# Tuning a minibinder against ClpS

The target is ClpS from Bacteroidales, an adapter protein that delivers substrates to the ATP-dependent Clp protease. The site combines loops and helices, with acidic side chains alongside hydrophobic ones.

Target sequence: MPQYKEQEGTGSKTRVKDEEPDMYDVVMLNDDFTTMDFVVEVLRTVFFHNQPAAERIMLAIHKKGQSVVGTYTLDIAESKQHKAMQMAQAEGFPLRVKVQPHKG

Starting binder, 71 residues: SMSREEAERLMERLLRELERRYPEYFEDPKFLKYLPYFLRVAERKARRTGDVEAVEELVDRMVARFLSPKI

Modelled complex:
Amino acid sequence: MPQYKEQEGTGSKTRVKDEEPDMYDVVMLNDDFTTMDFVVEVLRTVFFHNQPAAERIMLAIHKKGQSVVGTYTLDIAESKQHKAMQMAQAEGFPLRVKVQPHKG
Amino acid sequence: SMSREEAERLMERLLRELERRYPEYFEDPKFLKYLPYFLRVAERKARRTGDVEAVEELVDRMVARFLSPKI
């Protein structure tokens, strides 16, 4: 269902206000052990960035210590956080991934 | 699964084998920074799974990735 608001005069409109759910940032942190290539793989396969975008985000994590990798509703953000950390654990990487409220 | 003592013996063997195969790495401060991490990850897998071959393969991959750029 499209999320529309329509404002037309007082009292004469029927408006379905679709409430925007609270949004959450998924934040990925750097560390000294996880490889850059692995981070790009996670960004592409869990967060669905294309190769150039994944490389830019990976470099931002490397240079700034962390970066937002996607913004989602809470349930989706937590699901992607869990998947990313499961992939890291399978390869022995200490990659940390956080979920925090999005502030616009 | 593997007992704590069994996993410790496996780690000692893997450490000896790594030093034999990569003696220059044991002079490299970057490798020495990562080595305790590699052994801790390997020990946890050994204790959880008891699968010696899988642990050896994981250690080999971690060592092969030693020179890869890190996040």

Every structure and outcome here comes from computation, and none has been tested in the laboratory.

The binder meets the site with its third and fourth helices and its C-terminal tail. Each step makes substitutions in the reference, the best binder so far.

## Step 1: R65→L/K70→A

Binder R65, in helix 4, forms a salt bridge with target E91, hydrogen-bonds to its backbone and touches F93. Tail residue K70 lies against target D32, F33 and T35. What happens when both become nonpolar?

The variant is predicted to bind far more weakly, and no reliable pose emerges. Losing positive charge beside acidic residues is a plausible cause, though either substitution could be responsible.

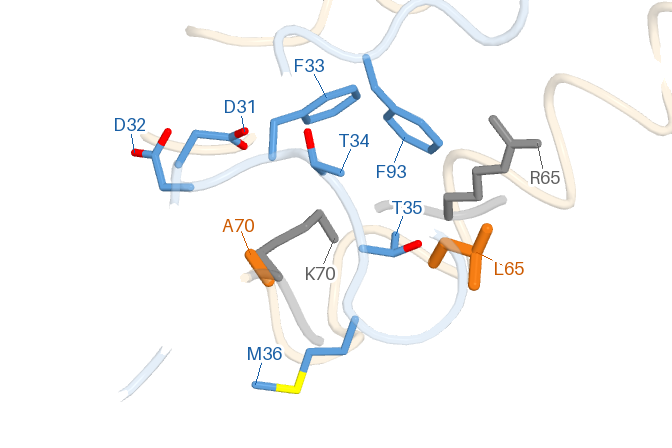
K70→A and R65→L near target D32, F33, T35 and F93, with old side chains gray, new ones orange and target residues blue. These views use one predicted model apiece and draw its polar contacts as dashes; a bond that most other predictions lack is treated as absent in the text.

## Step 2: F38→Y

Binder F38, in helix 3, makes no lasting contact with the target. Does adding a hydroxyl matter?

The modelled interaction gets stronger, and this becomes the reference. Y38 makes no lasting contact either, and binder R65 loses its backbone hydrogen bond to target E91, so the contacts do not explain the gain.

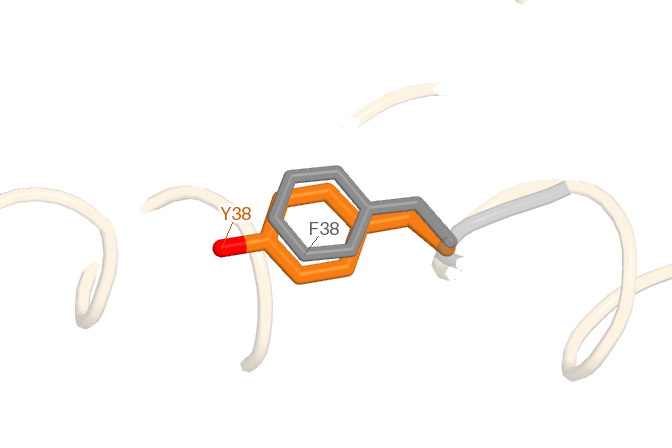
F38→Y, with no target residue near enough to draw.

## Step 3: Y34→H/L67→Y

Binder Y34, in helix 3, hydrogen-bonds to the backbone of target D32 and touches F33, while L67 in the tail has no regular partner. How does this pair fare?

It scores far above the reference, and both substitutions are kept. H34 preserves the tyrosine's contacts, and Y67 stays off the target. Binder Y38 now reaches target F33, K70 gains a hydrogen bond from its backbone to target H62, and S68 eases off target T35. The binder may be better seated, but neither substitution can be credited alone.

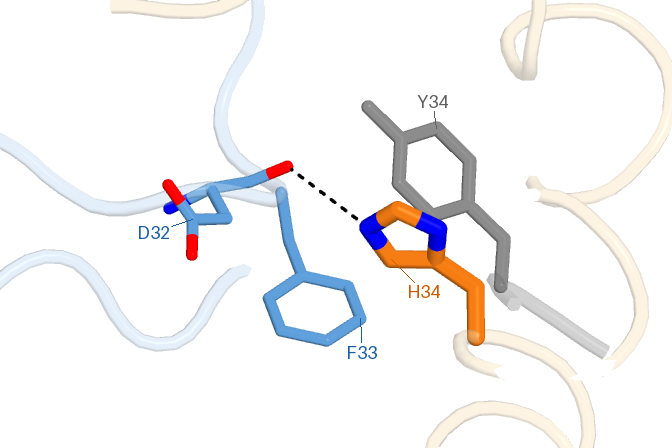
Y34→H beside target D32 and F33.

## Step 4: R61→I/I71→L

Binder R61, in helix 4, pairs with target E91 and hydrogen-bonds to the backbone of A90. The terminal I71 nestles among target N30, D31, T34, V39, M58, I61 and H62. What do these aliphatic replacements do?

They are predicted to destabilize the complex greatly. The new isoleucine loses the arginine's contacts. L71 keeps the backbone hydrogen bonds to target T34 and H62 but no longer presses against D31, M58 or H62. Lost charge pairing and a poorer pocket fit may both contribute.

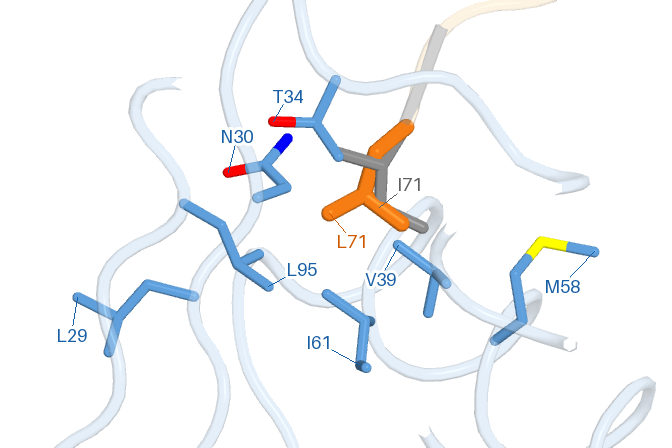
I71→L among target N30, T34, V39, M58 and I61.

## Step 5: K45→R/S68→E

Binder K45, in helix 3, has no consistent target contact, and S68 in the tail only grazes target T35. What follows from arginine and glutamate here?

The variant is predicted to bind more tightly and becomes the reference. R45 hydrogen-bonds to the backbone of target Q89, while E68 sits near the like-charged target D37. The new bond may outweigh some repulsion, although the substitutions are not tested separately.

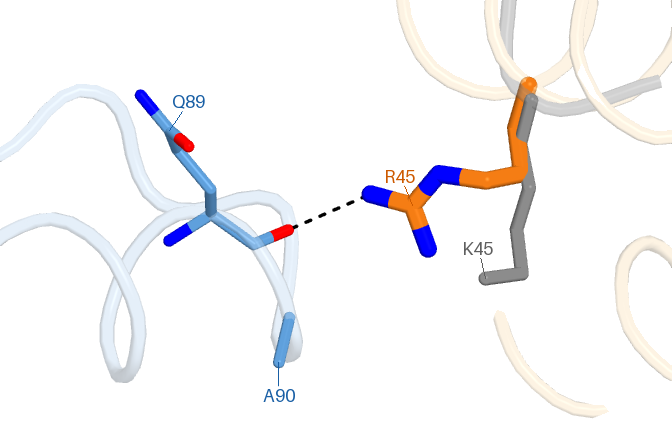
K45→R beside target Q89 and A90.

## Step 6: R61→K/M62→I

Binder R61 forms its salt bridge with target E91, and neighboring M62 brushes target E91 and G92. Can lysine and isoleucine stand in?

The modelled interaction gets much weaker. Neither new residue holds a target contact, binder H34 and R45 lose their hydrogen bonds, and binder L58 leaves target E91. Positive charge alone may not replace arginine's reach and forked tip, though the isoleucine could share the blame.

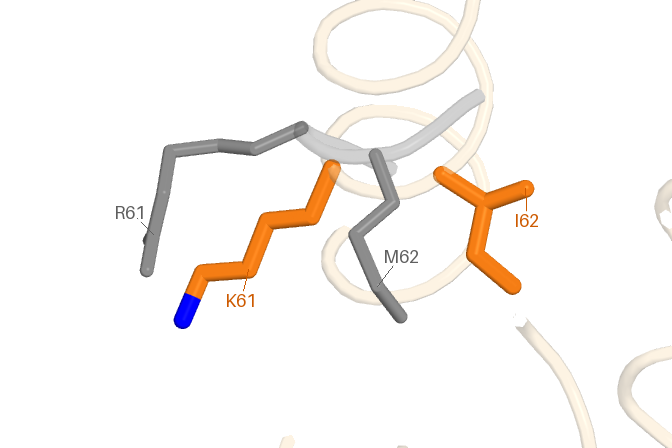
R61→K and M62→I, with the old binder laid onto the new pose and no target residue near enough to draw.

## Step 7: R65→M/K70→R

Binder R65 engages target E91 and F93, while K70 rests along target D32, F33 and T35. What if the first loses its charge and the second keeps it?

The pair is computed to be highly unfavorable, and the binder's placement becomes uncertain. Methionine cannot form the salt bridge, and arginine's bulkier tip may fit poorly at 70.

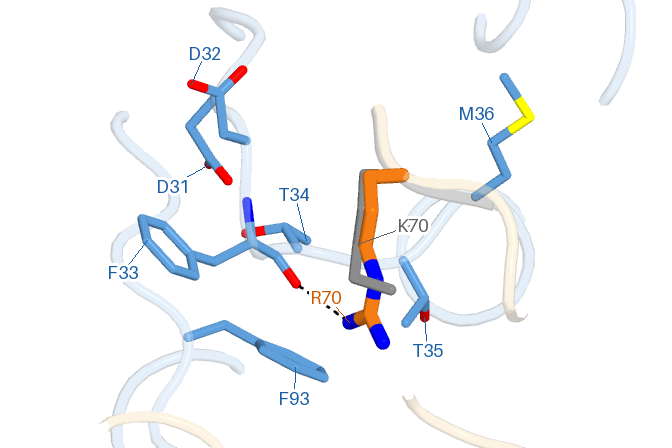
K70→R near target D32, F33 and T35.

## Step 8: Y37→E

Binder Y37, in helix 3, lies against target F33 and P94 and hydrogen-bonds to the backbone of G92. How does glutamate compare?

It scores below the reference. E37 retains only the contact with target F33, suggesting that tyrosine's ring and hydroxyl help span this patch.

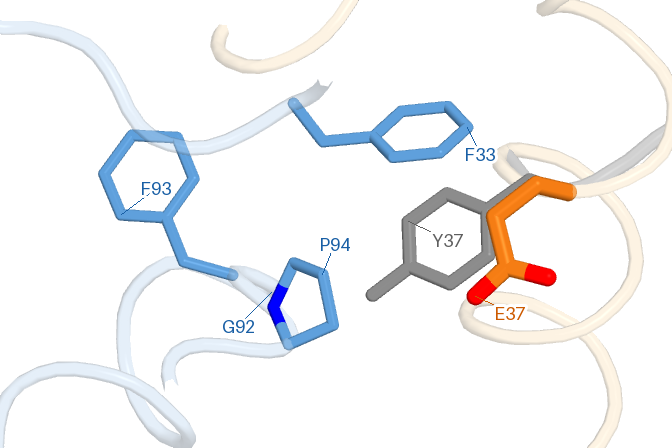
Y37→E near target F33, G92 and P94.

## Step 9: R61→Q

Binder R61 pairs with target E91. Can a neutral, polar side chain take its place?

The variant is predicted to bind far more weakly. Q61 makes no lasting contact, and binder H34, R45 and L58 suffer the same losses as in step 6. This lone substitution suggests that the salt bridge helps position the wider interface.

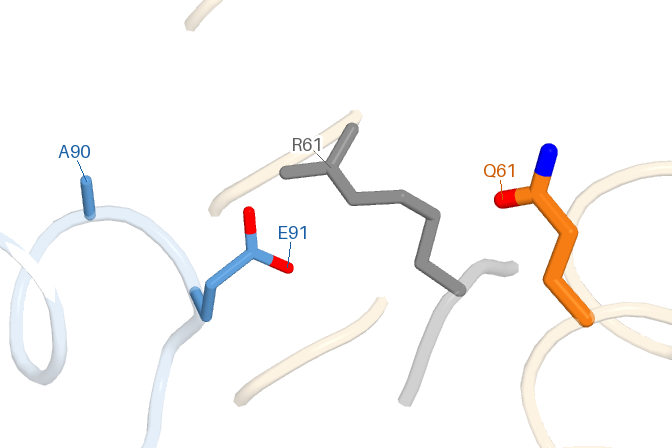
R61→Q near target A90 and E91.

## Step 10: H34→A/E68→A

Binder H34 hydrogen-bonds to target D32 and touches F33, while E68 lies close to the acidic target D37. What does trimming both do?

The modelled interaction gets much weaker. A68 removes the like-charge pairing and touches target T35, but A34 loses the hydrogen bond and only skims target F33. Binder Y37, R45 and L58 also lose contacts. Losing histidine probably costs more than any relief from repulsion provides.

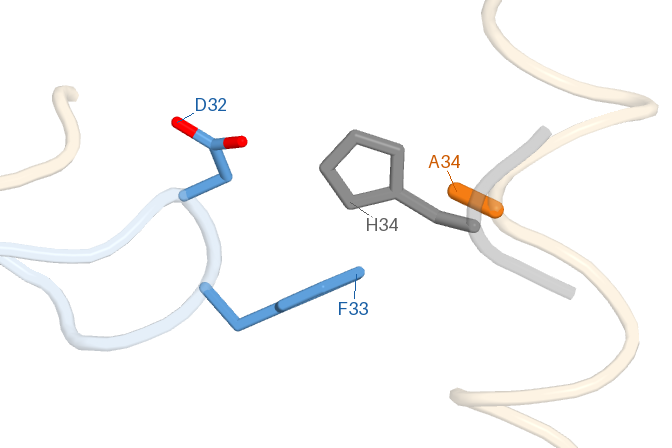
H34→A beside target D32 and F33.

## Step 11: M62→Y/K70→E

Binder M62 lightly touches target E91 and G92, and K70 runs along target D32, F33 and T35. Is there room for a ring and a reversed charge?

This variant scores far below the reference and has no dependable pose. Glutamate may repel target D32, or tyrosine may crowd the interface.

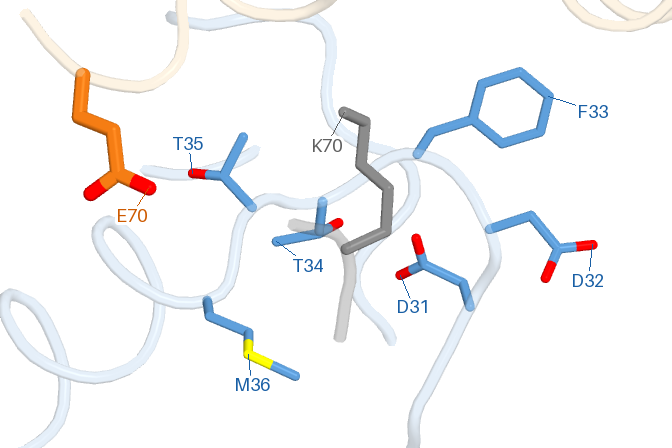
K70→E near target D32, F33 and T35, with the variant laid onto the earlier design's pose.

## Step 12: R61→Q/P69→F

Binder R61 pairs with target E91. P69, in the tail, rests against target M36, and their backbones share a hydrogen bond. How does glutamine fare together with phenylalanine?

The pair is predicted to destabilize the complex greatly, leaving the pose unresolved. R61→Q is already costly alone, so the effect of replacing the rigid proline remains unclear.

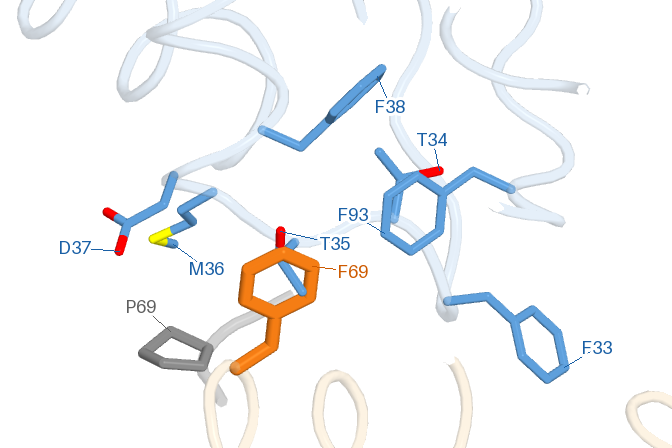
P69→F near target T35, M36 and D37, with the variant laid onto the earlier design's pose.

## Step 13: Y37→H/R65→N

Binder Y37 spans target F33, P94 and G92, while R65 meets target E91 and F93. Will smaller polar residues serve?

They are computed to be strongly unfavorable. H37 still touches target F33 and P94 but lacks the hydrogen bond to G92. N65 trades the arginine's partners for target T35. Both seem too short for the original polar contacts.

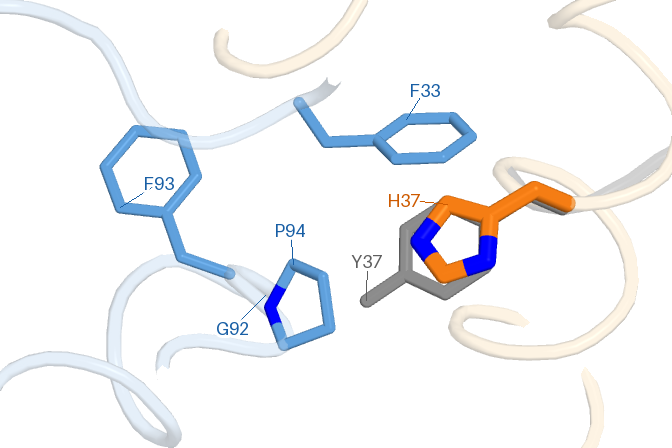
Y37→H near target F33, G92 and P94.

## Step 14: M62→A/R65→Q

Binder M62 grazes target E91 and G92, and R65 engages target E91 and F93. What happens with alanine and glutamine?

Predicted binding is far weaker. A62 loses touch with the target, and binder H34 loses its hydrogen bond. Q65 contacts target T35 and F93 without a salt bridge, hinting that packing alone is insufficient here.

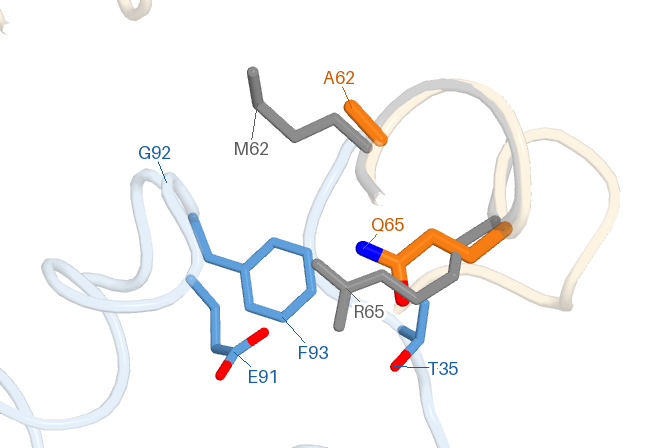
R65→Q and M62→A near target T35, E91, G92 and F93.

## Step 15: L58→K/R65→E

Binder L58, in helix 4, leans against target E91, the salt-bridge partner of R65. What if a positive charge appears at 58 while 65 turns negative?

The design scores far below the reference. K58 forms a salt bridge and a backbone hydrogen bond with target E91, but binder R61 loses its own bridge, and E65 only brushes target T35 and F93. The lysine apparently cannot make up for both arginine bridges.

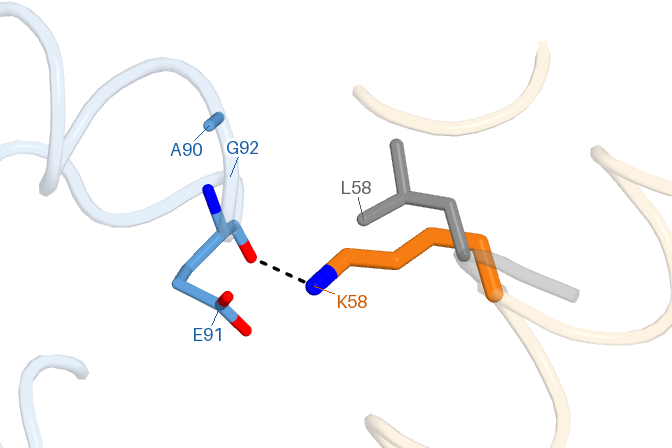
L58→K beside target A90, E91 and G92.

## Step 16: Y37→A

Binder Y37 touches target F33 and P94 and hydrogen-bonds to G92. What does removing its ring do?

The variant is predicted to bind more weakly. Like glutamate, alanine keeps only target F33. Their similar outcomes point to the missing tyrosine contacts as the cause, more than to glutamate's charge.

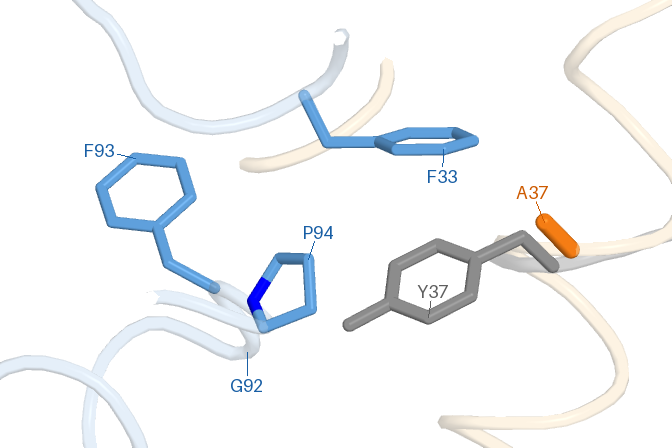
Y37→A near target F33, G92 and P94.

## The resulting design

The best design comes from step 5 and carries Y34→H/F38→Y/K45→R/L67→Y/S68→E. It is predicted to bind far more tightly than the starting binder, with a confidently modelled interface.

Final sequence: SMSREEAERLMERLLRELERRYPEYFEDPKFLKHLPYYLRVAERRARRTGDVEAVEELVDRMVARFYEPKI

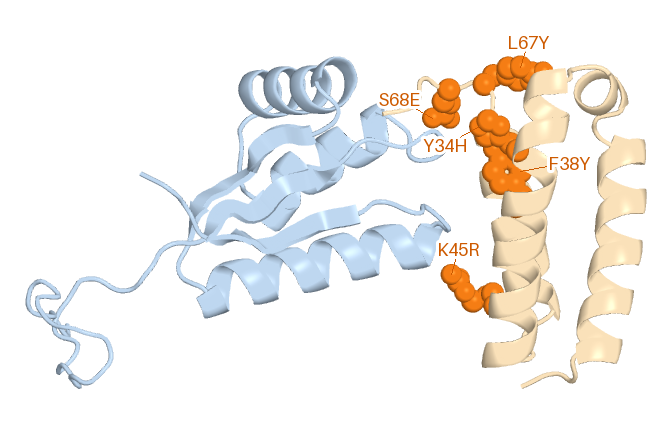
The final complex, with the target pale blue, the binder pale orange and side chains that differ from the start as orange spheres.

## What this target wants from a binder

The predictions favor arginines at binder positions 61 and 65, both paired with target E91. The evidence is most direct for 61, since 65 only changes alongside other positions. Around target F33, they favor tyrosine at 37, which also reaches G92 and P94, a hydrogen-bonding ring such as histidine at 34, and tyrosine at 38. Arginine at 45 adds a modelled bond to target Q89, while the individual value of binder Y67 and E68 is unknown.

In the tail, the predictions favor keeping P69 against target M36, K70 along target D32, F33 and T35, and I71 in its largely hydrophobic pocket, although none is varied alone. They argue against shortening or neutralizing the helix 4 arginines, stripping the rings from 34 or 37, and moving the positive charge from 65 to 58 while leaving an acid behind.